Target, an LXG domain-containing protein from Listeria (possibly one domain of it): MTRIDIAEVNHFLHELKIANQQAKTQITAIHNAITAYLQDDSLSGEAISASKGYYAATYLPLCASIKQALHVSEESLRKYITDFHSQVDSSPSAKIDAEGLYELDQKINRLENKSFRK

Starting binder, a nanobody of 123 residues: QVQLQESGGGLVQAGSSLRLACAATGSISSIKIMGWYRQAPGKQRGMVAIITSKGNTIYADSVKGRFTISRDNAKNTVYLQMNSLKPEDTATYYCHAVVTLPDYDPDDPFDYWGQGTQVTVSS

Backbone model:
Amino acid sequence: MTRIDIAEVNHFLHELKIANQQAKTQITAIHNAITAYLQDDSLSGEAISASKGYYAATYLPLCASIKQALHVSEESLRKYITDFHSQVDSSPSAKIDAEGLYELDQKINRLENKSFRK
Amino acid sequence: QVQLQESGGGLVQAGSSLRLACAATGSISSIKIMGWYRQAPGKQRGMVAIITSKGNTIYADSVKGRFTISRDNAKNTVYLQMNSLKPEDTATYYCHAVVTLPDYDPDDPFDYWGQGTQVTVSS
């Protein structure tokens, strides 16, 4: 279960980053449209002023909060994976799973150690 | 990286004036919008005043005629002149800015917030 759970969590992190990138693109377009509306001076009157006040008070902070929530969700999951790896060394069953992770990490390090071979 | 530093808060009596300032520093290409939001205990953060790069101003109804927002583009600084202060104006005031960074990165935040400065208006 533990070995399967961490692999599934890593896969979910990858999918989360892809979906979040699409959401960030959309929320950026909305945020740009709101800021353009707030800066536009081609229309005036009490109804326009009230609308701009509502957008500034509500939608502008909401766009920022959504983008921040997307970022925090990625960082929280990455931290969970990091913390899980640091705890694995202290358990017998987790030691078996940790040996598989160490082998993968060693393969990556060998591929990256090009300067030594030259 | 953009940092916003507020100043000018304090404890004053009703009817008094205060002037808040907020300076933006860091790698900034332009500042589209600067402004002030406030949050009283147990309340949601609310917009107080915003000024755009074209000089357009937007005020919450509760502060119109009493507060004036202005900006100094050379210093990347926004000011809030608060006149005829009321106990209802008691809150933490947060500077807010919508900026464009020199290098576009979709992971960069849209906007930045200061740490807040306390304004307390006693009767």
């Amino acid at each position: 279960m533990t070995r399967i759970d961490i692999a599934e969590v890593n896969h979910f992190l990858h999918e989360l980053k892809i979906a979040n990138q699409q959401a960030k693109t959309q929320i950026t377009a909305i945020h740009n449209a709101i800021t353009a509306y707030l800066q536009d001076d081609s229309l005036s009157g009490e109804a326009i002023s009230a609308s701009k006040g509502y957008y500034a008070a509500t939608y502008l902070p909401l766009c920022a909060s959504i983008k921040q929530a997307l970022h925090v969700s990625e960082e929280s999951l990455r931290k969970y994976i990091t913390d899980f790896h640091s705890q694995v060394d202290s358990s017998p069953s987790a030691k078996i799973d940790a040996e598989g992770l160490y082998e993968l990490d060693q393969k990556i390090n060998r591929l990256e150690n090009k300067s030594f071979r030259k | 990286q953009v940092q916003l530093q507020e100043s000018g808060g304090g404890l004053v009596q009703a009817g008094s004036s205060l002037r808040l300032a907020c300076a933006a520093t860091g790698s900034i290409s332009s500042i589209k919008i600067m402004g002030w939001y406030r949050q009283a205990p147990g309340k949601q953060r609310g917009m107080v005043a915003i000024i755009t790069s074209k000089g357009n101003t937007i005020y919450a109804d509760s502060v119109k005629g009493r507060f004036t927002i202005s900006r100094d583009n050379a210093k990347n600084t926004v000011y809030l002149q608060m006149n005829s202060l009321k106990p209802e104006d008691t809150a933490t005031y947060y500077c807010h800015a919508v900026v464009t960074l020199p290098d576009y990165d979709p992971d960069d935040p849209f906007d930045y917030w200061g740490q807040g400065t306390q304004v307390t208006v006693s009767s």

The site was a largely helical face of the target. The nanobody's CDR1 lay against target T35, L38 and Q39, CDR2 against Q39 and K52, and CDR3 against K24, I27, T28, H31, C63 and K67, while its framework met G53, A56 and A57. Residues are numbered sequentially along each chain, without an antibody numbering scheme, and all mutations were in the binder. Every structure and every change in binding described here was computed, and none was measured.

Design 1 introduced I50Q, N56S and V98S into the starting sequence, which served as the first lead. I50 had grazed target A56, N56 had hydrogen-bonded to the backbone of target Q39, and V98 had rested on target H31. Predicted binding was reduced. S98 formed a hydrogen bond to H31, but S56 lost its bond to Q39, and Q50 only brushed target L38, A56 and L60. Polar groups may have been poorly suited to this partly nonpolar surface.

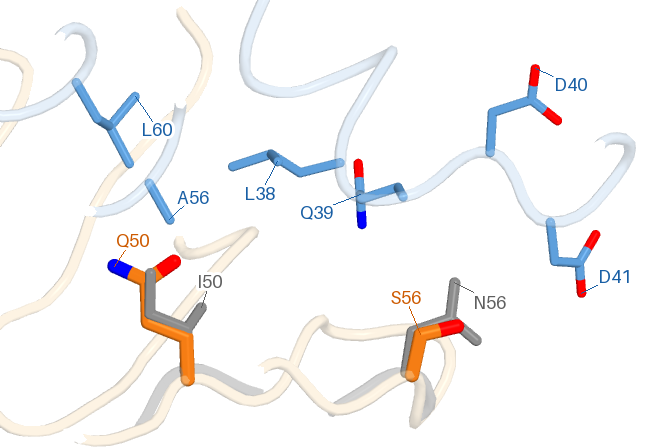
N56S and I50Q near target L38, Q39, D41, A56 and L60, with old side chains gray, new ones orange and target residues blue. Throughout, dashed lines are the polar contacts of just the one model drawn; a bond that most other predictions lack is treated as absent in the text.

Design 2 combined I33R, T52M and S53R. I33 had packed against target T35 and L38, while T52 lay against target Q39 and S53 hydrogen-bonded to it. This was a far poorer predicted binder. It could not be placed reliably on the target, possibly because long side chains, including charged arginines, crowded positions that had held compact ones.

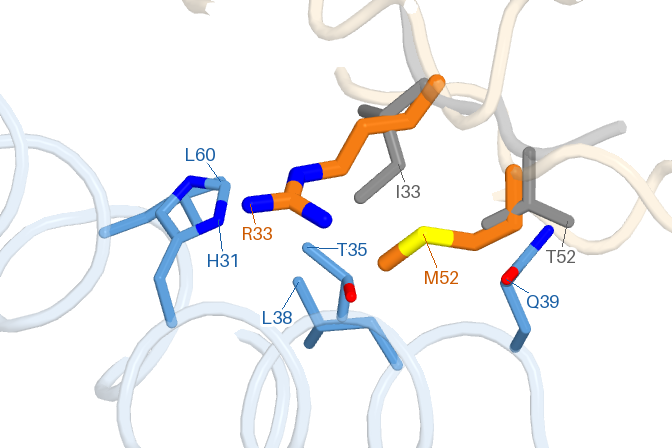
I33R and T52M, laid onto the earlier pose, near target H31, T35, L38, Q39 and L60.

Design 3 carried S53E and F110D, replacing the serine bonded to target Q39 and a phenylalanine that lay across target I27, T28, H31, C63 and K67. Predicted binding was essentially unchanged, and the lead was kept. E53 only grazed Q39, D110 made no lasting contact, and the CDR3 backbone bonds to K67 disappeared. Binder D111, however, gained a hydrogen bond to H31 and packed against target A64, which may have compensated.

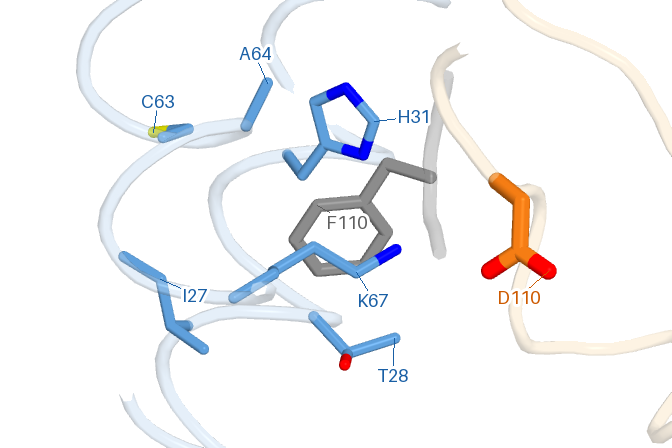
F110D near target I27, T28, H31, C63, A64 and K67.

Design 4 changed CDR3 with P106K, F110V and D111M. The backbone of P106 had bonded to target K67, F110 had covered the patch around target H31, and D111 had brushed target L60 and A64. The design ranked worse. M111 packed against A64, but K106 and V110 made no stable contact, and binder D107 lost its salt bridge to target K24. The methionine apparently could not offset the loosened loop.

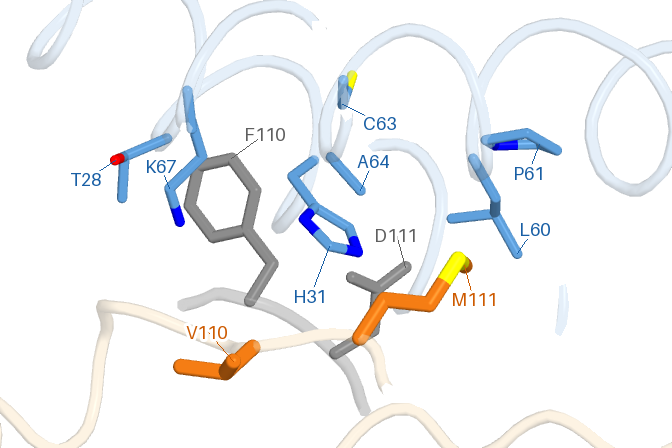
F110V and D111M near target T28, H31, L60, C63, A64 and K67.

Design 5 introduced K32D, V98W and P109L. The backbone of K32 had bonded to target Q39, V98 had rested on target H31, and P109 had made no stable contact. Predicted binding was improved, and this design became the current lead. In a shifted pose, D32 hydrogen-bonded to H31, and W98 spread over target H31, C63, A64 and K67. L109 packed against target T28 and H31, with its backbone bonded to K67. The larger hydrophobic side chains probably buried more of the helical face, although no single mutation could be credited.

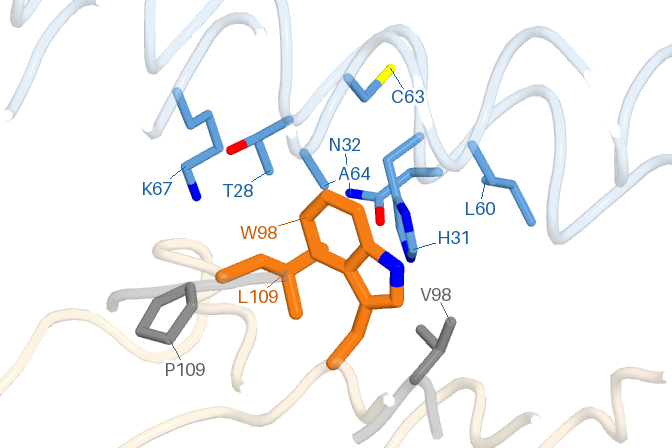
V98W and P109L near target T28, H31, C63, A64 and K67.

Design 6 paired D32S with I50R. In the current lead, D32 bonded to target H31 and I50 packed against target A56. By the model, the variant was far less likely to bind. No reliable pose emerged. A long, charged arginine may have fitted badly against the small, nonpolar A56, and serine may have been too short to reach H31.

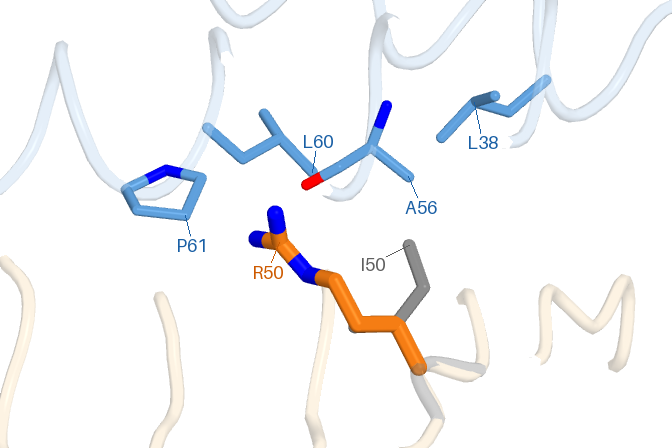
I50R, laid onto the earlier pose, near target L38, A56, L60 and P61.

Design 7 removed acidic side chains through D32N, D107G and D111A. These had, respectively, bonded to target H31, grazed target T28 and packed against target A64. It ranked about level with the current lead, which was retained. Each replacement kept the corresponding contact, including the hydrogen bond from position 32, suggesting that these contacts did not need a negative charge.

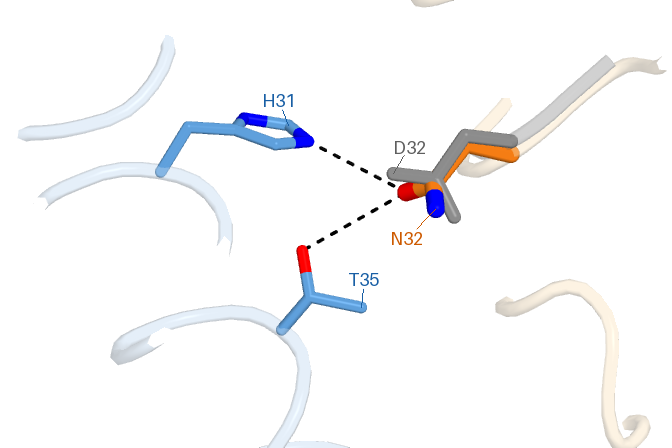
D32N near target H31 and T35.

Design 8 carried T100R and D103G, at CDR3 positions with no consistent target contact. It was a better predicted binder and became the current lead. R100 just reached target N32, and G103 remained out of contact. So little new contact did not explain the gain; a change in loop charge or flexibility was one possibility.

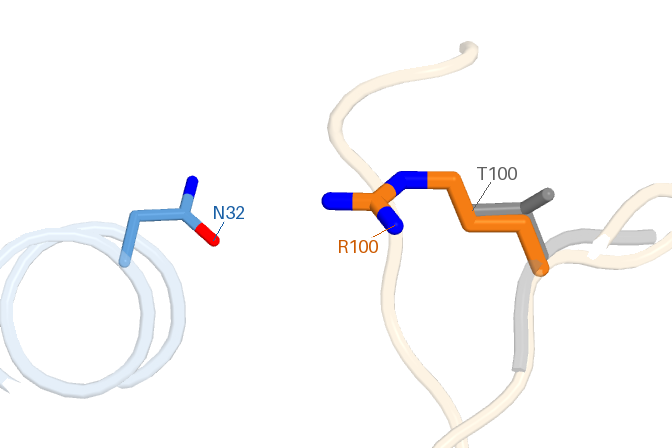
T100R near target N32.

Design 9 combined I33F and I50N. I33 had packed against target H31, T35 and L60, and I50 against target A56. The pair was predicted to weaken binding. F33 kept the isoleucine's contacts and added target L38, but N50 no longer packed against A56 and only brushed L60. As with Q50, a polar amide may have been a poor match for this nonpolar spot, though the larger ring at 33 could also have contributed.

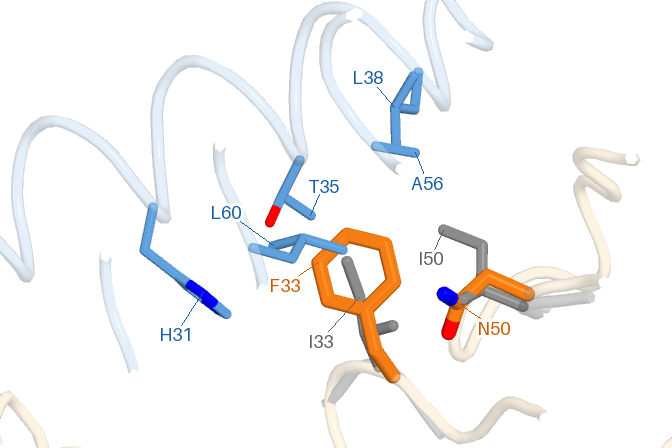
I33F and I50N near target H31, T35, L38, A56 and L60.

Design 10 introduced I50W, K54N and W98L. I50 had lain against target A56, K54 against target Q39, and W98 across target H31, C63, A64 and K67. Predicted binding was sharply reduced. The pose was too uncertain for contacts to be assigned. Tryptophan may have overfilled position 50 while leucine underfilled position 98, which would mean that size mattered as well as hydrophobicity.

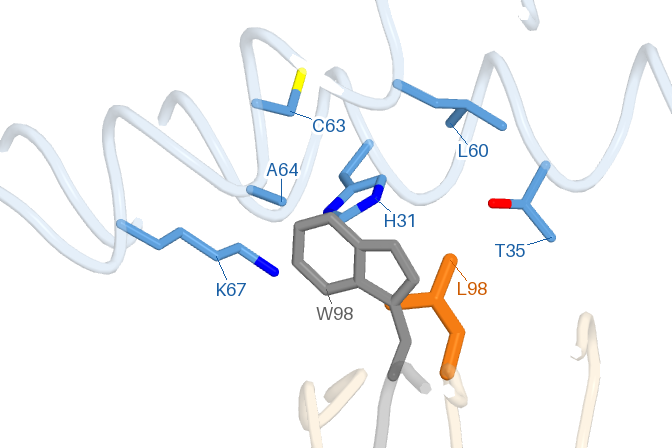
W98L near target H31, L60, C63, A64 and K67.

Design 11 carried N56H and W98V. N56 had packed against target L38 and Q39 and hydrogen-bonded to target D41, while W98 covered the patch between target H31 and K67. This design ranked worse. The pose shifted, H56 merely lay against D41, and V98 packed only against target L60. Binder D32 also lost its bond to H31. The broad tryptophan ring had probably helped hold the nanobody in position.

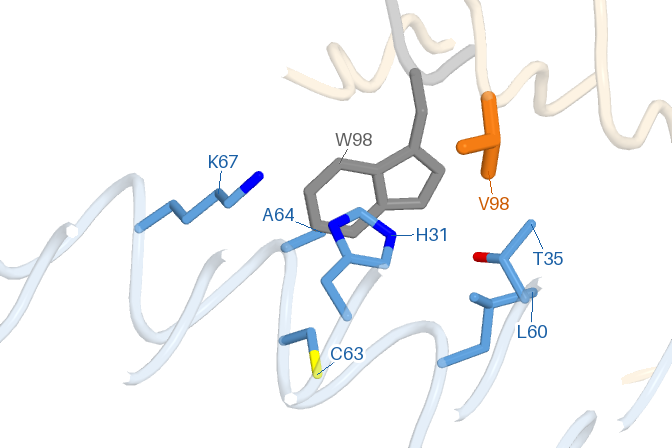
W98V near target H31, L60, C63, A64 and K67.

Design 12 paired N56V with R100H, replacing the asparagine bonded to target D41 and the arginine that grazed target N32. Predicted binding held about steady, and the current lead stayed. V56 packed against target Q39 without the D41 bond, and H100 made no stable contact. Neither the bond nor the arginine therefore appeared essential.

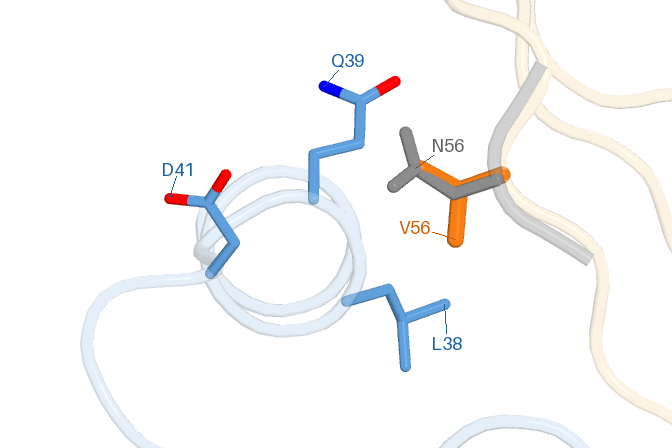
N56V near target L38, Q39 and D41.

Design 13 combined D32E and L109A. D32 had bonded to target H31, and L109 had packed against target T28 and H31, with a backbone bond to target K67. The result was a poorer predicted binder. In a shifted pose, E32 bonded to both H31 and target T35, but A109 only brushed H31 and target A64, and binder I33 left T35 and target L60. The added hydrogen bond apparently did not repay the lost hydrophobic packing.

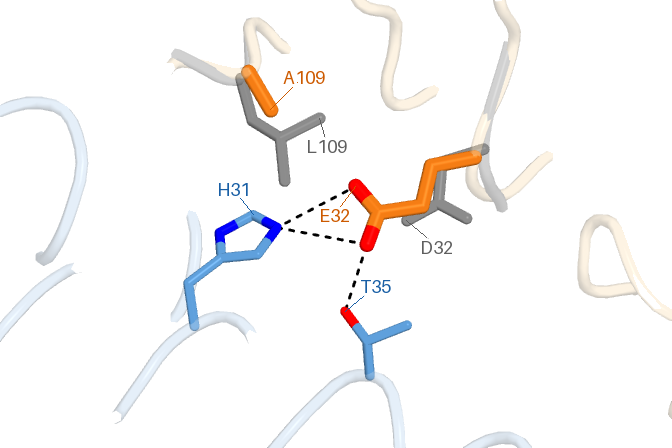
D32E and L109A near target H31 and T35, with the old binder laid onto the new pose.

Design 14 enlarged CDR2 side chains with T52Q, N56Y and I58W. T52 had bonded to target Q39, N56 to target D41, and I58 had packed against target L38, K52 and A56. By the model, it was less likely to bind. The nanobody took a different pose, in which Q52 had no bond to Q39. Y56 occupied the former contacts of I58 and bonded to the backbone of target G53, while W58 moved onto G53 and target A57. The added bulk probably displaced the loop.

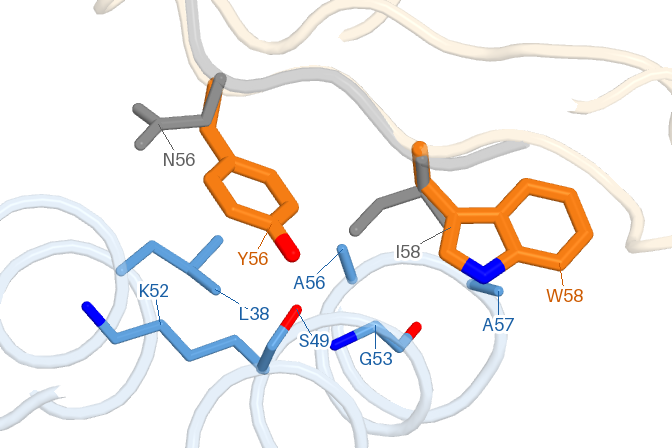
N56Y and I58W near target L38, K52, G53, A56 and A57, with the old binder laid onto the new pose.

Design 15 introduced N56K and R100Q. N56 had contacted target L38, Q39 and D41, and R100 had brushed target N32. It ranked far worse. K56 formed a salt bridge with D41 but also sat close to the like charge of target K52, and Q100 made no stable contact. Since losing the arginine had been tolerated in design 12, repulsion at position 56 was the likelier cause.

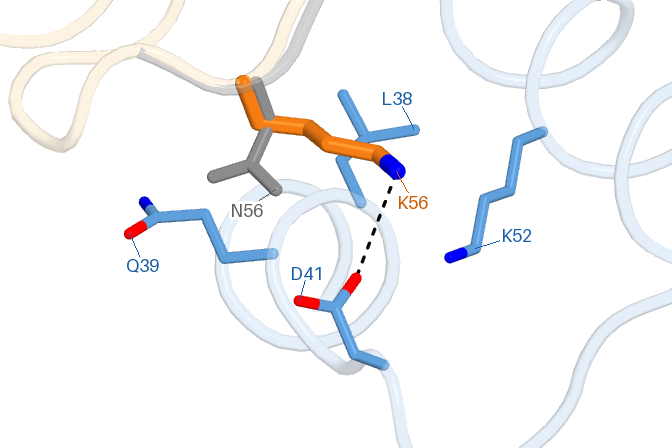
N56K near target L38, Q39, D41 and K52.

Design 16 carried T57E in CDR2 and P102I in CDR3, where neither original residue had a lasting target contact. The mutations were predicted to strengthen binding, and the design became the current lead. Both new residues also stayed out of contact, but binder S53 gained a hydrogen bond to target Q39, and R100 gained one to target N32. The effect was presumably indirect, perhaps through loop shape.

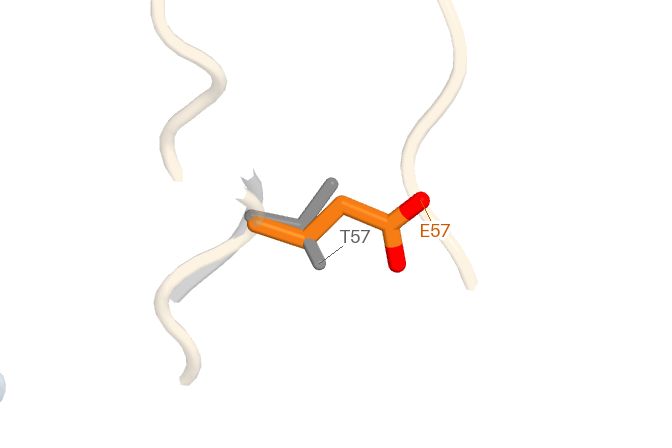
T57E, with no target residue close enough to be drawn.

Design 17 combined S30N, W98S and D107N. S30 had made no stable contact, W98 had covered target H31, C63, A64 and K67, and D107 had grazed target T28. Predicted binding was reduced. N30 and N107 behaved like the residues they replaced, but S98 only brushed H31, and binder I33 lost its packing against target H31, T35 and L60. A new salt bridge from binder D111 to K67 did not compensate. Loss of the tryptophan was the likely cause, consistent with designs 10 and 11.

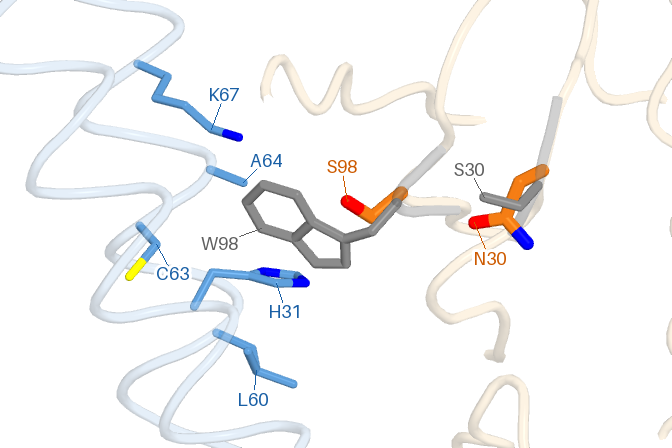
W98S and S30N near target H31, L60, C63, A64 and K67.

Design 16 was the best overall, ranking far better than the start with a confidently predicted interface. It carried K32D, V98W and P109L from design 5, T100R and D103G from design 8, and its own T57E and P102I.

Final sequence: QVQLQESGGGLVQAGSSLRLACAATGSISSIDIMGWYRQAPGKQRGMVAIITSKGNEIYADSVKGRFTISRDNAKNTVYLQMNSLKPEDTATYYCHAWVRLIGYDPDDLFDYWGQGTQVTVSS

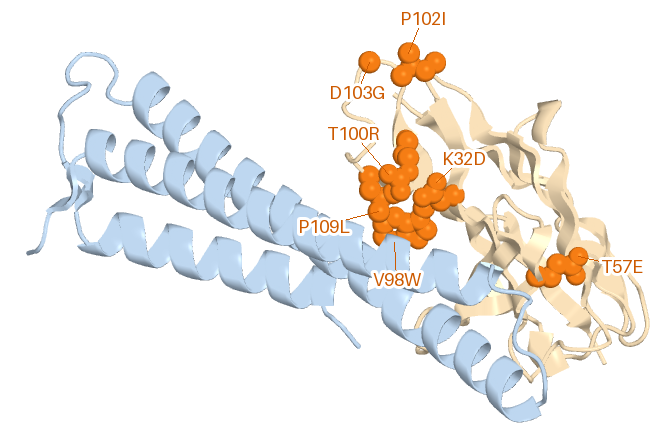
The final complex, with the target pale blue, the binder pale orange and side chains that differ from the start as orange spheres.

Because mutations were always made in groups, the preferences of individual positions remain inferences. The predictions favored broad hydrophobic coverage of target T28, H31, C63, A64 and K67, supplied by tryptophan at binder position 98 and leucine at 109. They also favored medium-sized aliphatic residues at 33, 50 and 58, where isoleucines covered target T35, L38, A56 and L60. Around this core, they favored compact polar side chains: aspartate or asparagine at 32 for target H31, and threonine at 52 and serine at 53 for target Q39. Position 56 accepted asparagine or valine, while 100, 107 and 111 tolerated some change.

The predictions disfavored shrinking 98 or 109, placing polar or very large residues at 50, adding bulk to the contacting face of CDR2, and putting a positive charge at 56 beside target K52. A new hydrogen bond or salt bridge did not rescue designs that gave up core packing or brought like charges together.